The starting design is a nanobody that sits against the strands of its target, the phosphocarrier protein HPr.

Target sequence: MLRAALLTIQTAQNIVIVQEVVVKNQAGLHTRPAAAVVKLASRFKSDFFIEMQGVVINAKSIIGVMSLAAPKGTKLTLKLDGEDADEAARQLVEFFEQGFGEQ

Starting nanobody: EVQVVESGGGLVQPGGSLRLSCAASGFSFSDYIDIIGWYRQAPGNQHERVAIIFYSGSAFYPDSVKGRFTISRDNAKNTGYLQMNSLKSEDTAVYYCATVVWPSPGSAVRYWGQGTQVTVSS

The two are predicted to dock like this:
């Protein structure tokens, strides 16, 4: 995979991380996992957005995440932008892959 | 090569309006701009993102400009716009456009313009 070089006005590199996940828990992205996703994301400085079927929401907002109403099997695209985006993406992807700790 | 060019900056009185444009070129025919963002930097300060818009038209703003600034885009022209209303002296800064080209999965490249000065002064 060719990694993109990000440029700032000050010549620093910028990276926007894009990862796809699938909702794995039986109940889907309901209130409890939505709140947990927001709480996890809020530990990081990076902006976090989720795209579903052409709609993008602010995933640091509980209202945003709940508005997805994503059932089991839904494919979501996570977009992270900021200095800690790599670590944020790693932890968020893992949380989705574990079904938010639910069956 | 990818180029991003801002225009529309200038001197305006408090309460006035400006419209900034961001033209992007040099992408391959199959690429598209996923994200257009507007950032600003005043002397001595860090960058602040003031607007971001996705290919779909979804847009987001920080509280400092919400209700006063509106970002839009014309996907056919690879151009973004920032309408700035009710300008305040605190909005004085160099404004930068940044574009993110849709990549292979994993990461995306952001390309910056050279900036356009906005000065809000009586």
């Amino acid at each position: 995979m060719l990694r993109a070089a990000l440029l700032t006005i000050q010549t620093a590199q910028n990276i926007v991380i894009v990862q796809e996940v699938v909702v794995k828990n039986q109940a889907g992205l309901h209130t409890r996992p939505a709140a947990a996703v927001v709480k996890l994301a809020s530990r990081f400085k990076s902006d976090f957005f989720i795209e579903m079927q052409g709609v993008v929401i602010n995933a640091k907002s509980i209202i945003g995440v709940m508005s997805l109403a994503a059932p089991k099997g839904t494919k979501l695209t996570l977009k992270l932008d900021g200095e800690d985006a790599d670590e944020a993406a790693r932890q968020l992807v893992e949380f989705f892959e574990q079904g938010f700790g639910e069956q | 090569e990818v180029q991003v060019v801002e225009s529309g900056g200038g001197l305006v009185q408090p309460g006035g309006s400006l419209r900034l444009s961001c033209a992007a070129s040099g992408f391959s025919f199959s690429d598209y701009i996923d994200i257009i963002g507007w950032y600003r930097q005043a002397p001595g300060n860090q960058h602040e993102r003031v607007a971001i818009i996705f290919y779909s038209g979804s847009a987001f703003y920080p509280d400092s400009v919400k209700g006063r600034f509106t970002i839009s885009r014309d996907n056919a022209k690879n151009t973004g716009y920032l309408q700035m209303n009710s300008l305040k002296s605190e909005d004085t800064a160099v404004y930068y456009c940044a574009t993110v080209v849709w990549p292979s999965p994993g990461s995306a490249v952001r390309y910056w313009g050279q900036g356009t000065q906005v000065t809000v002064s009586s």

All structures and binding effects described here are predicted by computation, and none has been measured in a laboratory. Numbering runs sequentially along each chain, without an antibody scheme.

The binder's CDR2 loop gathers Ile52, Phe54 and Phe60 around target Phe49. CDR3 makes backbone hydrogen bonds with target Val16 and Val18, while framework residues rest against target Ile9 in a helix. Binder Asp34, Arg49 and Arg110 form salt bridges with target Lys79, Asp47 and Asp81, respectively. Each trial makes replacements in the best binder so far, the incumbent, and is judged against it.

## Trial 1: Positions 108 and 109

What do p.Ala108Ile and p.Val109Asp do in CDR3? Together they are predicted to be harmful, so the incumbent stays. Ile108 keeps alanine's backbone bond to target Val16 and adds packing on Val18, while Asp109 grazes target Asn14 where valine had no steady partner. Binder Tyr39 gains a hydrogen bond to target Asp81, but binder Gly106 loses its backbone bond to Val18. Disturbed backbone pairing may outweigh the gains.

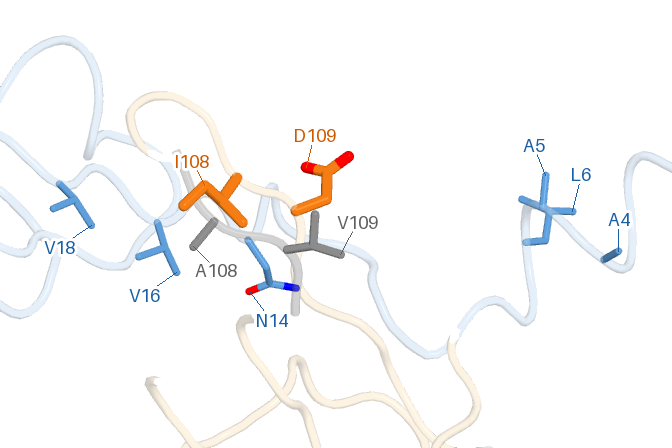
Replacements p.Ala108Ile and p.Val109Asp, old side chains gray and new ones orange, with target Asn14, Val16 and Val18 in blue. Only one of the repeated predictions is pictured each time, with dashes for its possible hydrogen bonds; only those that persist from model to model count as bonds in the text.

## Trial 2: Position 110

How does p.Arg110Lys fare in CDR3? It is predicted to be very harmful and is dropped. Like arginine, lysine touches target Asn14 and pairs with Asp81, and it adds contact with target Gln13. However, binder Gly106 and Ala108 lose their backbone bonds to the target strand, which may explain the cost despite the conserved charge.

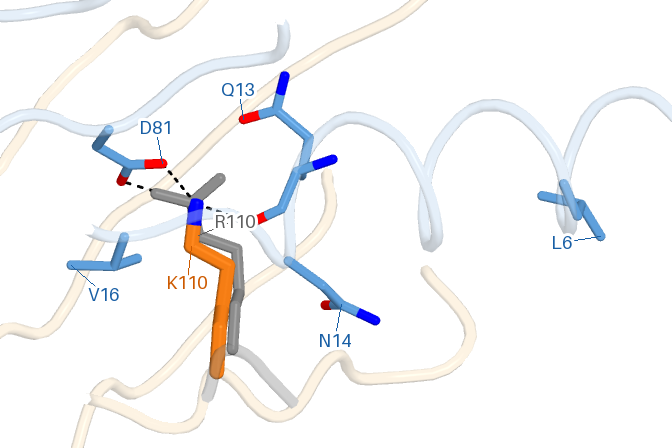
Replacement p.Arg110Lys with target Gln13, Asn14, Val16 and Asp81.

## Trial 3: Positions 60 and 109

What follows from p.Phe60Ile in CDR2 with p.Val109Leu in CDR3? The pair, predicted to be very harmful, is discarded. Phe60 spans target Phe49, Val56, Ile57 and Asn58, whereas Val109 has no lasting contact. The variant cannot be placed reliably on the target. Losing the broad ring is the likelier cause, though neither replacement is tested alone.

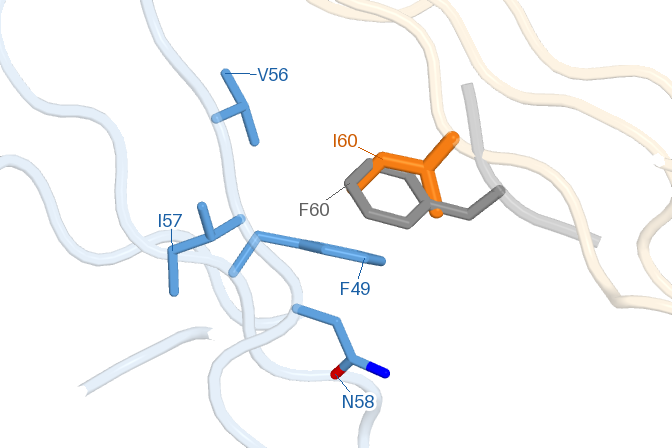
Replacement p.Phe60Ile with target Phe49, Val56, Ile57 and Asn58.

## Trial 4: Position 54

What is the effect of p.Phe54Pro in CDR2? Proline is predicted to be severely harmful, and phenylalanine stays. The original ring lies against target Phe49, Val56 and Lys79, but the variant has no dependable pose. Proline removes aromatic surface and constrains the backbone, and either could matter.

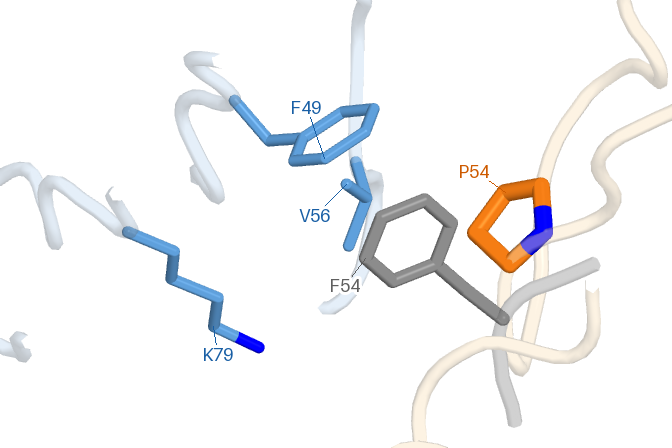
Replacement p.Phe54Pro with target Phe49, Val56 and Lys79.

## Trial 5: Position 58

How does CDR2 respond to p.Ser58Asp? This replacement is predicted to be helpful and gives a new incumbent. Aspartate keeps serine's packing on target Val56 and adds a hydrogen bond to that residue's backbone. Carboxylates are good acceptors for backbone NH groups, so the new bond plausibly outweighs the one lost between binder Ser56 and target Gly54.

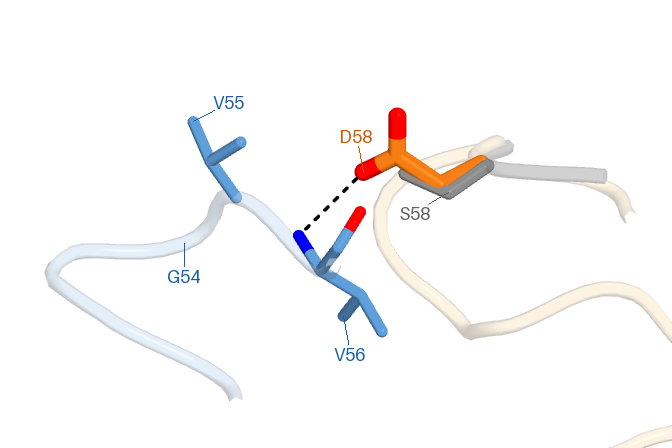
Replacement p.Ser58Asp with target Gly54, Val55 and Val56.

## Trial 6: Positions 58 and 104

What comes of p.Asp58Phe in CDR2 plus p.Ser104Tyr in CDR3? The combination is predicted to be very harmful and is set aside. Phe58 lies against target Val55 and Val56 but lacks aspartate's hydrogen bond, and position 104 has no steady contact before or after. The binder shifts, losing CDR3 bonds to the backbone of target Gln13, Asn14 and Val16. Added hydrophobic contact apparently cannot compensate.

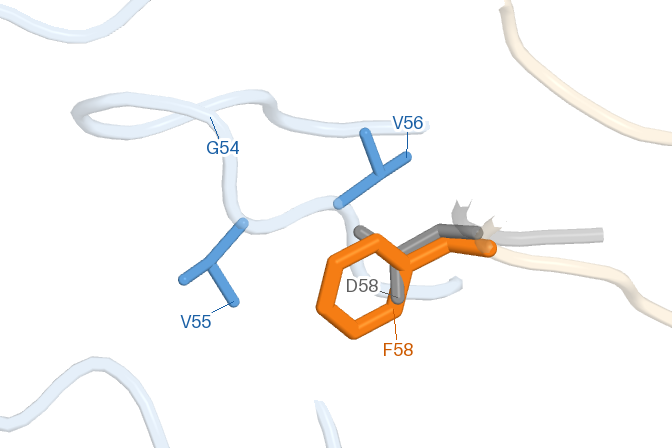
Replacement p.Asp58Phe with target Gly54, Val55 and Val56.

## Trial 7: Position 58

What does p.Asp58Leu do on its own? Leucine is predicted to be strongly harmful, so Asp58 remains. No reliable pose emerges. Leucine branches like aspartate, but its side chain cannot hydrogen-bond to the backbone of target Val56, suggesting that shape alone is insufficient.

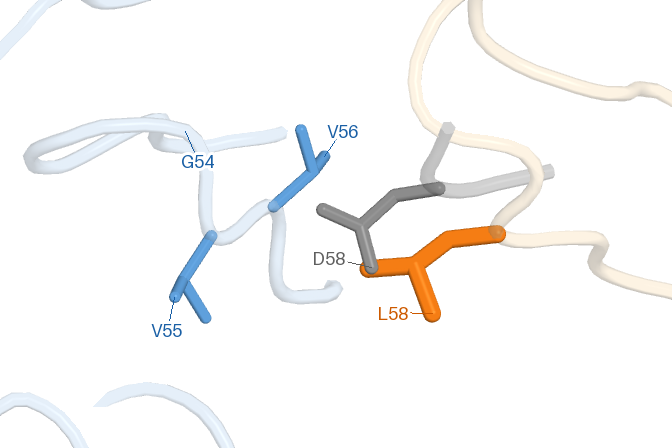
Replacement p.Asp58Leu with target Gly54, Val55 and Val56.

## Trial 8: Position 54

How does p.Phe54Trp compare with the incumbent? It is predicted to be very harmful and goes no further. Phenylalanine fits against target Phe49 and Val56, whereas the variant's placement is uncertain. Tryptophan is also aromatic, but may be too bulky for this site.

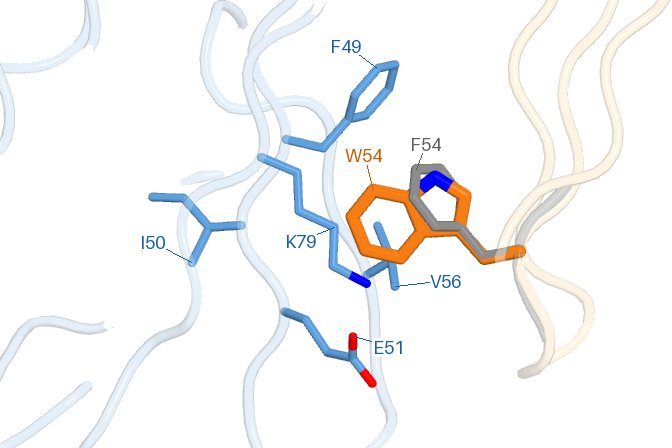
Replacement p.Phe54Trp laid onto the earlier design's pose, with target Phe49, Glu51, Val56 and Lys79.

## Trial 9: Position 110

What happens with p.Arg110Lys in the current incumbent? Here it is predicted to be helpful and is carried forward. With Asp58 present, Arg110 already bonds to the backbone of target Gln13 and Asn14. Lysine preserves those bonds and the bridge to target Asp81, trading packing on Gln13 for Val16. Asp81 also gains a hydrogen bond from binder Tyr39 and loses a salt bridge with binder Arg49. Unlike in trial 2, CDR3 keeps its backbone pairing, which may explain why the same replacement has opposite effects in different backgrounds.

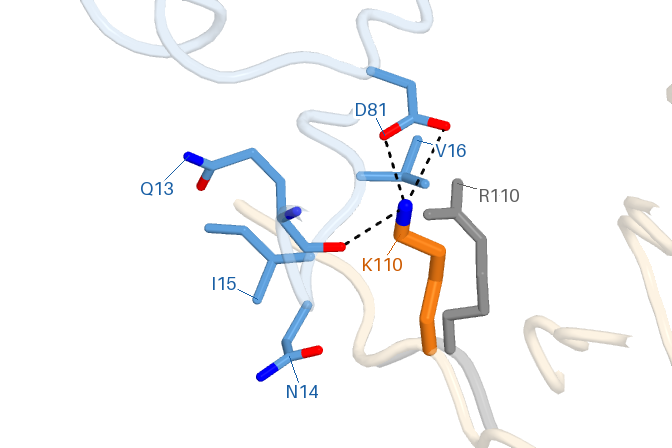
Replacement p.Arg110Lys with target Gln13, Asn14, Ile15, Val16 and Asp81.

## Trial 10: Position 110

Where does p.Lys110Tyr lead? Tyrosine is predicted to be severely harmful, and lysine stays. The variant cannot be positioned with confidence. A neutral ring cannot reproduce lysine's salt bridge with target Asp81, and its bulk may also disturb the nearby backbone bonds.

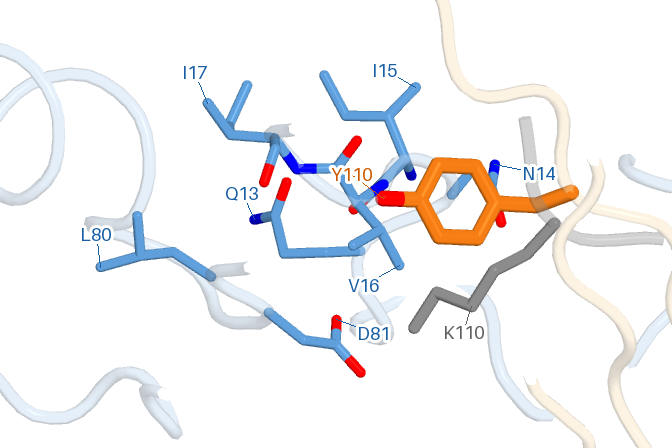
Replacement p.Lys110Tyr laid onto the earlier design's pose, with target Gln13, Asn14, Val16 and Asp81.

## Trial 11: Position 58

How does p.Asp58Thr fare? Predicted to be very harmful, it is not kept. Threonine still touches target Val56 but loses the hydrogen bond. Although some packing appears elsewhere, CDR3 loses its backbone pairing with target Asn14, Val16 and Val18. Aspartate's bond may therefore help to seat the whole binder.

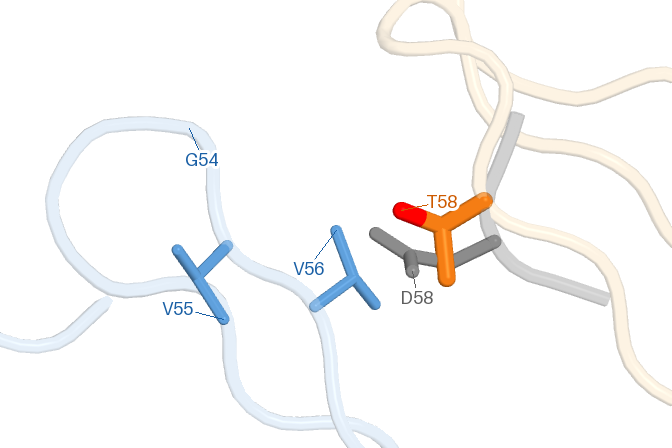
Replacement p.Asp58Thr with target Gly54, Val55 and Val56.

## Trial 12: Positions 54 and 109

What do p.Phe54Asp and p.Val109Tyr do together? They are predicted to be strongly harmful, leaving the incumbent in place. Phe54 covers target Phe49 and Val56, while Val109 only brushes target Asn14. The variant yields no trustworthy pose, but placing a charge against that hydrophobic patch is the likelier problem, given how sensitive position 54 is in other trials.

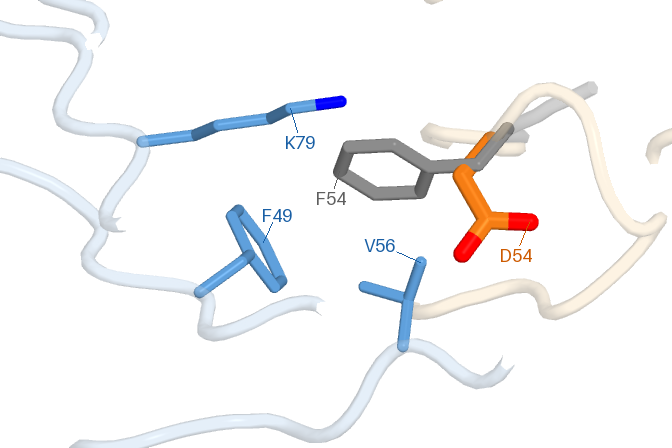
Replacement p.Phe54Asp laid onto the earlier design's pose, with target Phe49, Val56 and Lys79.

## Trial 13: Positions 34 and 56

What results from p.Asp34Leu in CDR1 with p.Ser56Gly in CDR2? This pair is predicted to be very harmful and is dropped. Asp34 sits near the like-charged target Glu51 but pairs with Lys79, and Ser56 skims target Gly54 and Val56. The variant's pose is unresolved. Losing the salt bridge may cost more than relieving the repulsion gains, or glycine may loosen CDR2.

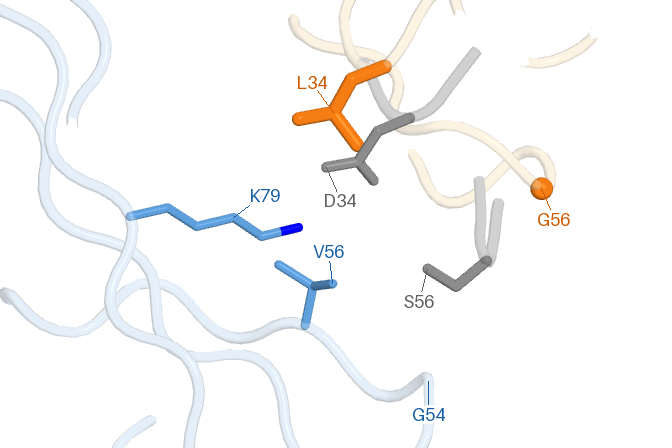
Replacements p.Asp34Leu and p.Ser56Gly with target Gly54, Val56 and Lys79.

## Trial 14: Positions 107 and 109

How does CDR3 respond to p.Ser107Arg and p.Val109Tyr? Together they are predicted to be helpful, and both enter the incumbent. Serine touches only target Ile15, whereas arginine also reaches Ile17 and forms a salt bridge with Asp86 in a target helix. Tyr109 exchanges valine's glancing contact with target Asn14 for packing on Ile15, and binder Trp112 gains contact with target Gln10. Hydrophobic coverage and charge pairing may both contribute, but neither replacement can take sole credit.

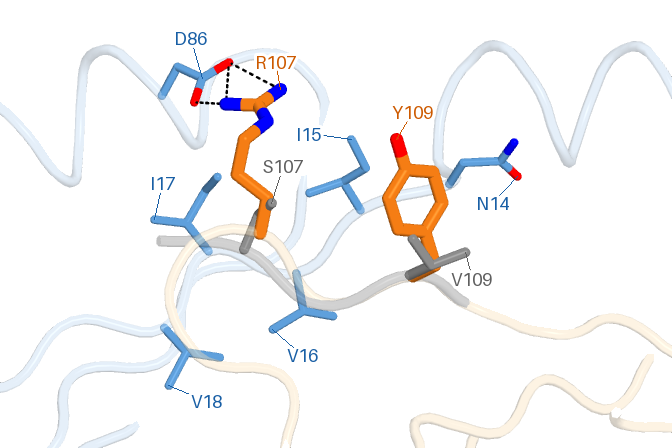
Replacements p.Ser107Arg and p.Val109Tyr with target Asn14, Ile15, Ile17 and Asp86.

## Trial 15: Positions 52 and 108

What about p.Ile52Leu in CDR2 with p.Ala108Ile in CDR3? The pair is predicted to be harmless but essentially neutral, so the incumbent stays. Leu52 retains the packing on target Phe49, and Ile108 the backbone bond to target Val16. A new hydrogen bond from binder His47 to target Gln13 brings no evident benefit. This hints that Asp109 is the liability in trial 1, though the backgrounds differ.

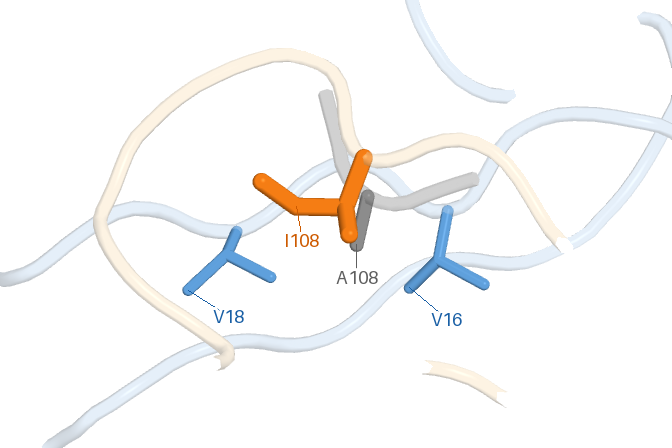
Replacement p.Ala108Ile with target Val16 and Val18.

## Trial 16: Position 55

What is the effect of p.Tyr55Arg in CDR2? It is predicted to be harmless, with no clear gain, and is not adopted. Neither side chain holds a steady contact with the target, which probably explains the tolerance right beside binder Phe54.

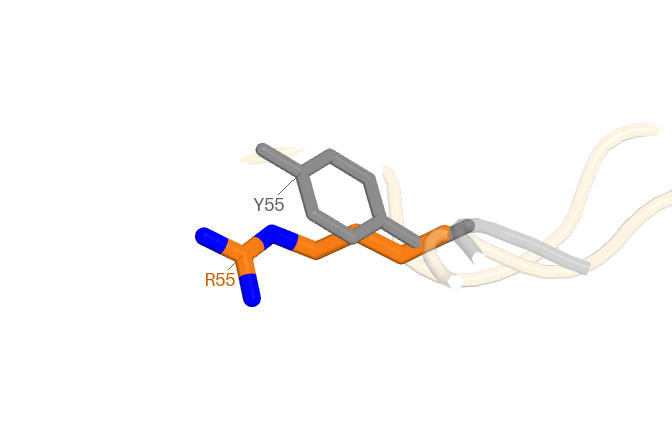
Replacement p.Tyr55Arg, with no target residue close enough to draw.

## Trial 17: Position 29

How does p.Phe29Ser fare in CDR1? Serine is predicted to be harmless, changing little, and the incumbent stands. Neither residue engages the target consistently, so the ring appears dispensable for the modelled interface.

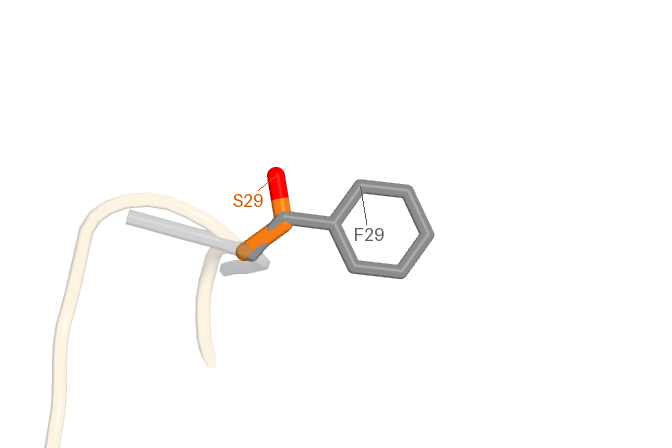
Replacement p.Phe29Ser, with no target residue near enough to show.

## What the predictions favor

The best design carries p.Ser58Asp, p.Ser107Arg, p.Val109Tyr and p.Arg110Lys. It is predicted to be far better than the start, with a confidently modelled interface.

Final nanobody: EVQVVESGGGLVQPGGSLRLSCAASGFSFSDYIDIIGWYRQAPGNQHERVAIIFYSGDAFYPDSVKGRFTISRDNAKNTGYLQMNSLKSEDTAVYYCATVVWPSPGRAYKYWGQGTQVTVSS

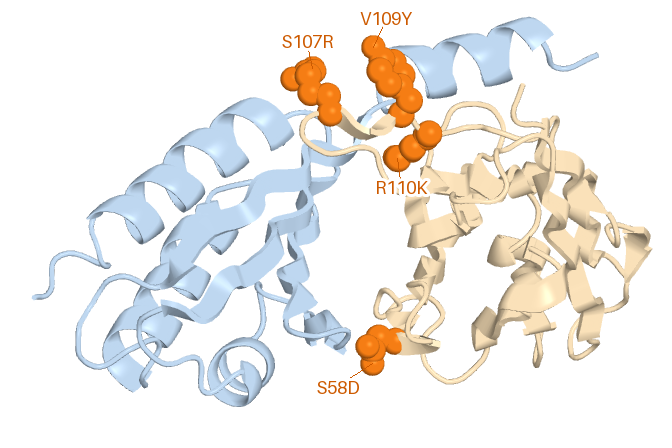
The whole final complex, target pale blue and binder pale orange, with side chains that differ from the start as orange spheres.

In CDR2, the predictions favor phenylalanines at 54 and 60 over target Phe49 and Val56, supported by an aliphatic residue at 52. At 58 they favor aspartate, bonded to the target backbone, over serine, threonine or a hydrophobic side chain.

In CDR3, they favor intact backbone pairing from positions 106, 108 and 110 to target Val18, Val16 and Asn14. Binder Arg107 and Tyr109 together cover target Ile15, with the arginine reaching Asp86. Position 110 suits a positive charge facing target Asp81, with lysine preferred only once Asp58 is present. Binder Asp34 and Arg49 supply further salt bridges, and Tyr39 and Trp112 add hydrogen bonds.

Binder positions 29 and 55 appear tolerant. The predictions argue against replacing the phenylalanines at 54 and 60, exchanging paired charges for neutral bulk, or adding packing at the expense of backbone hydrogen bonds.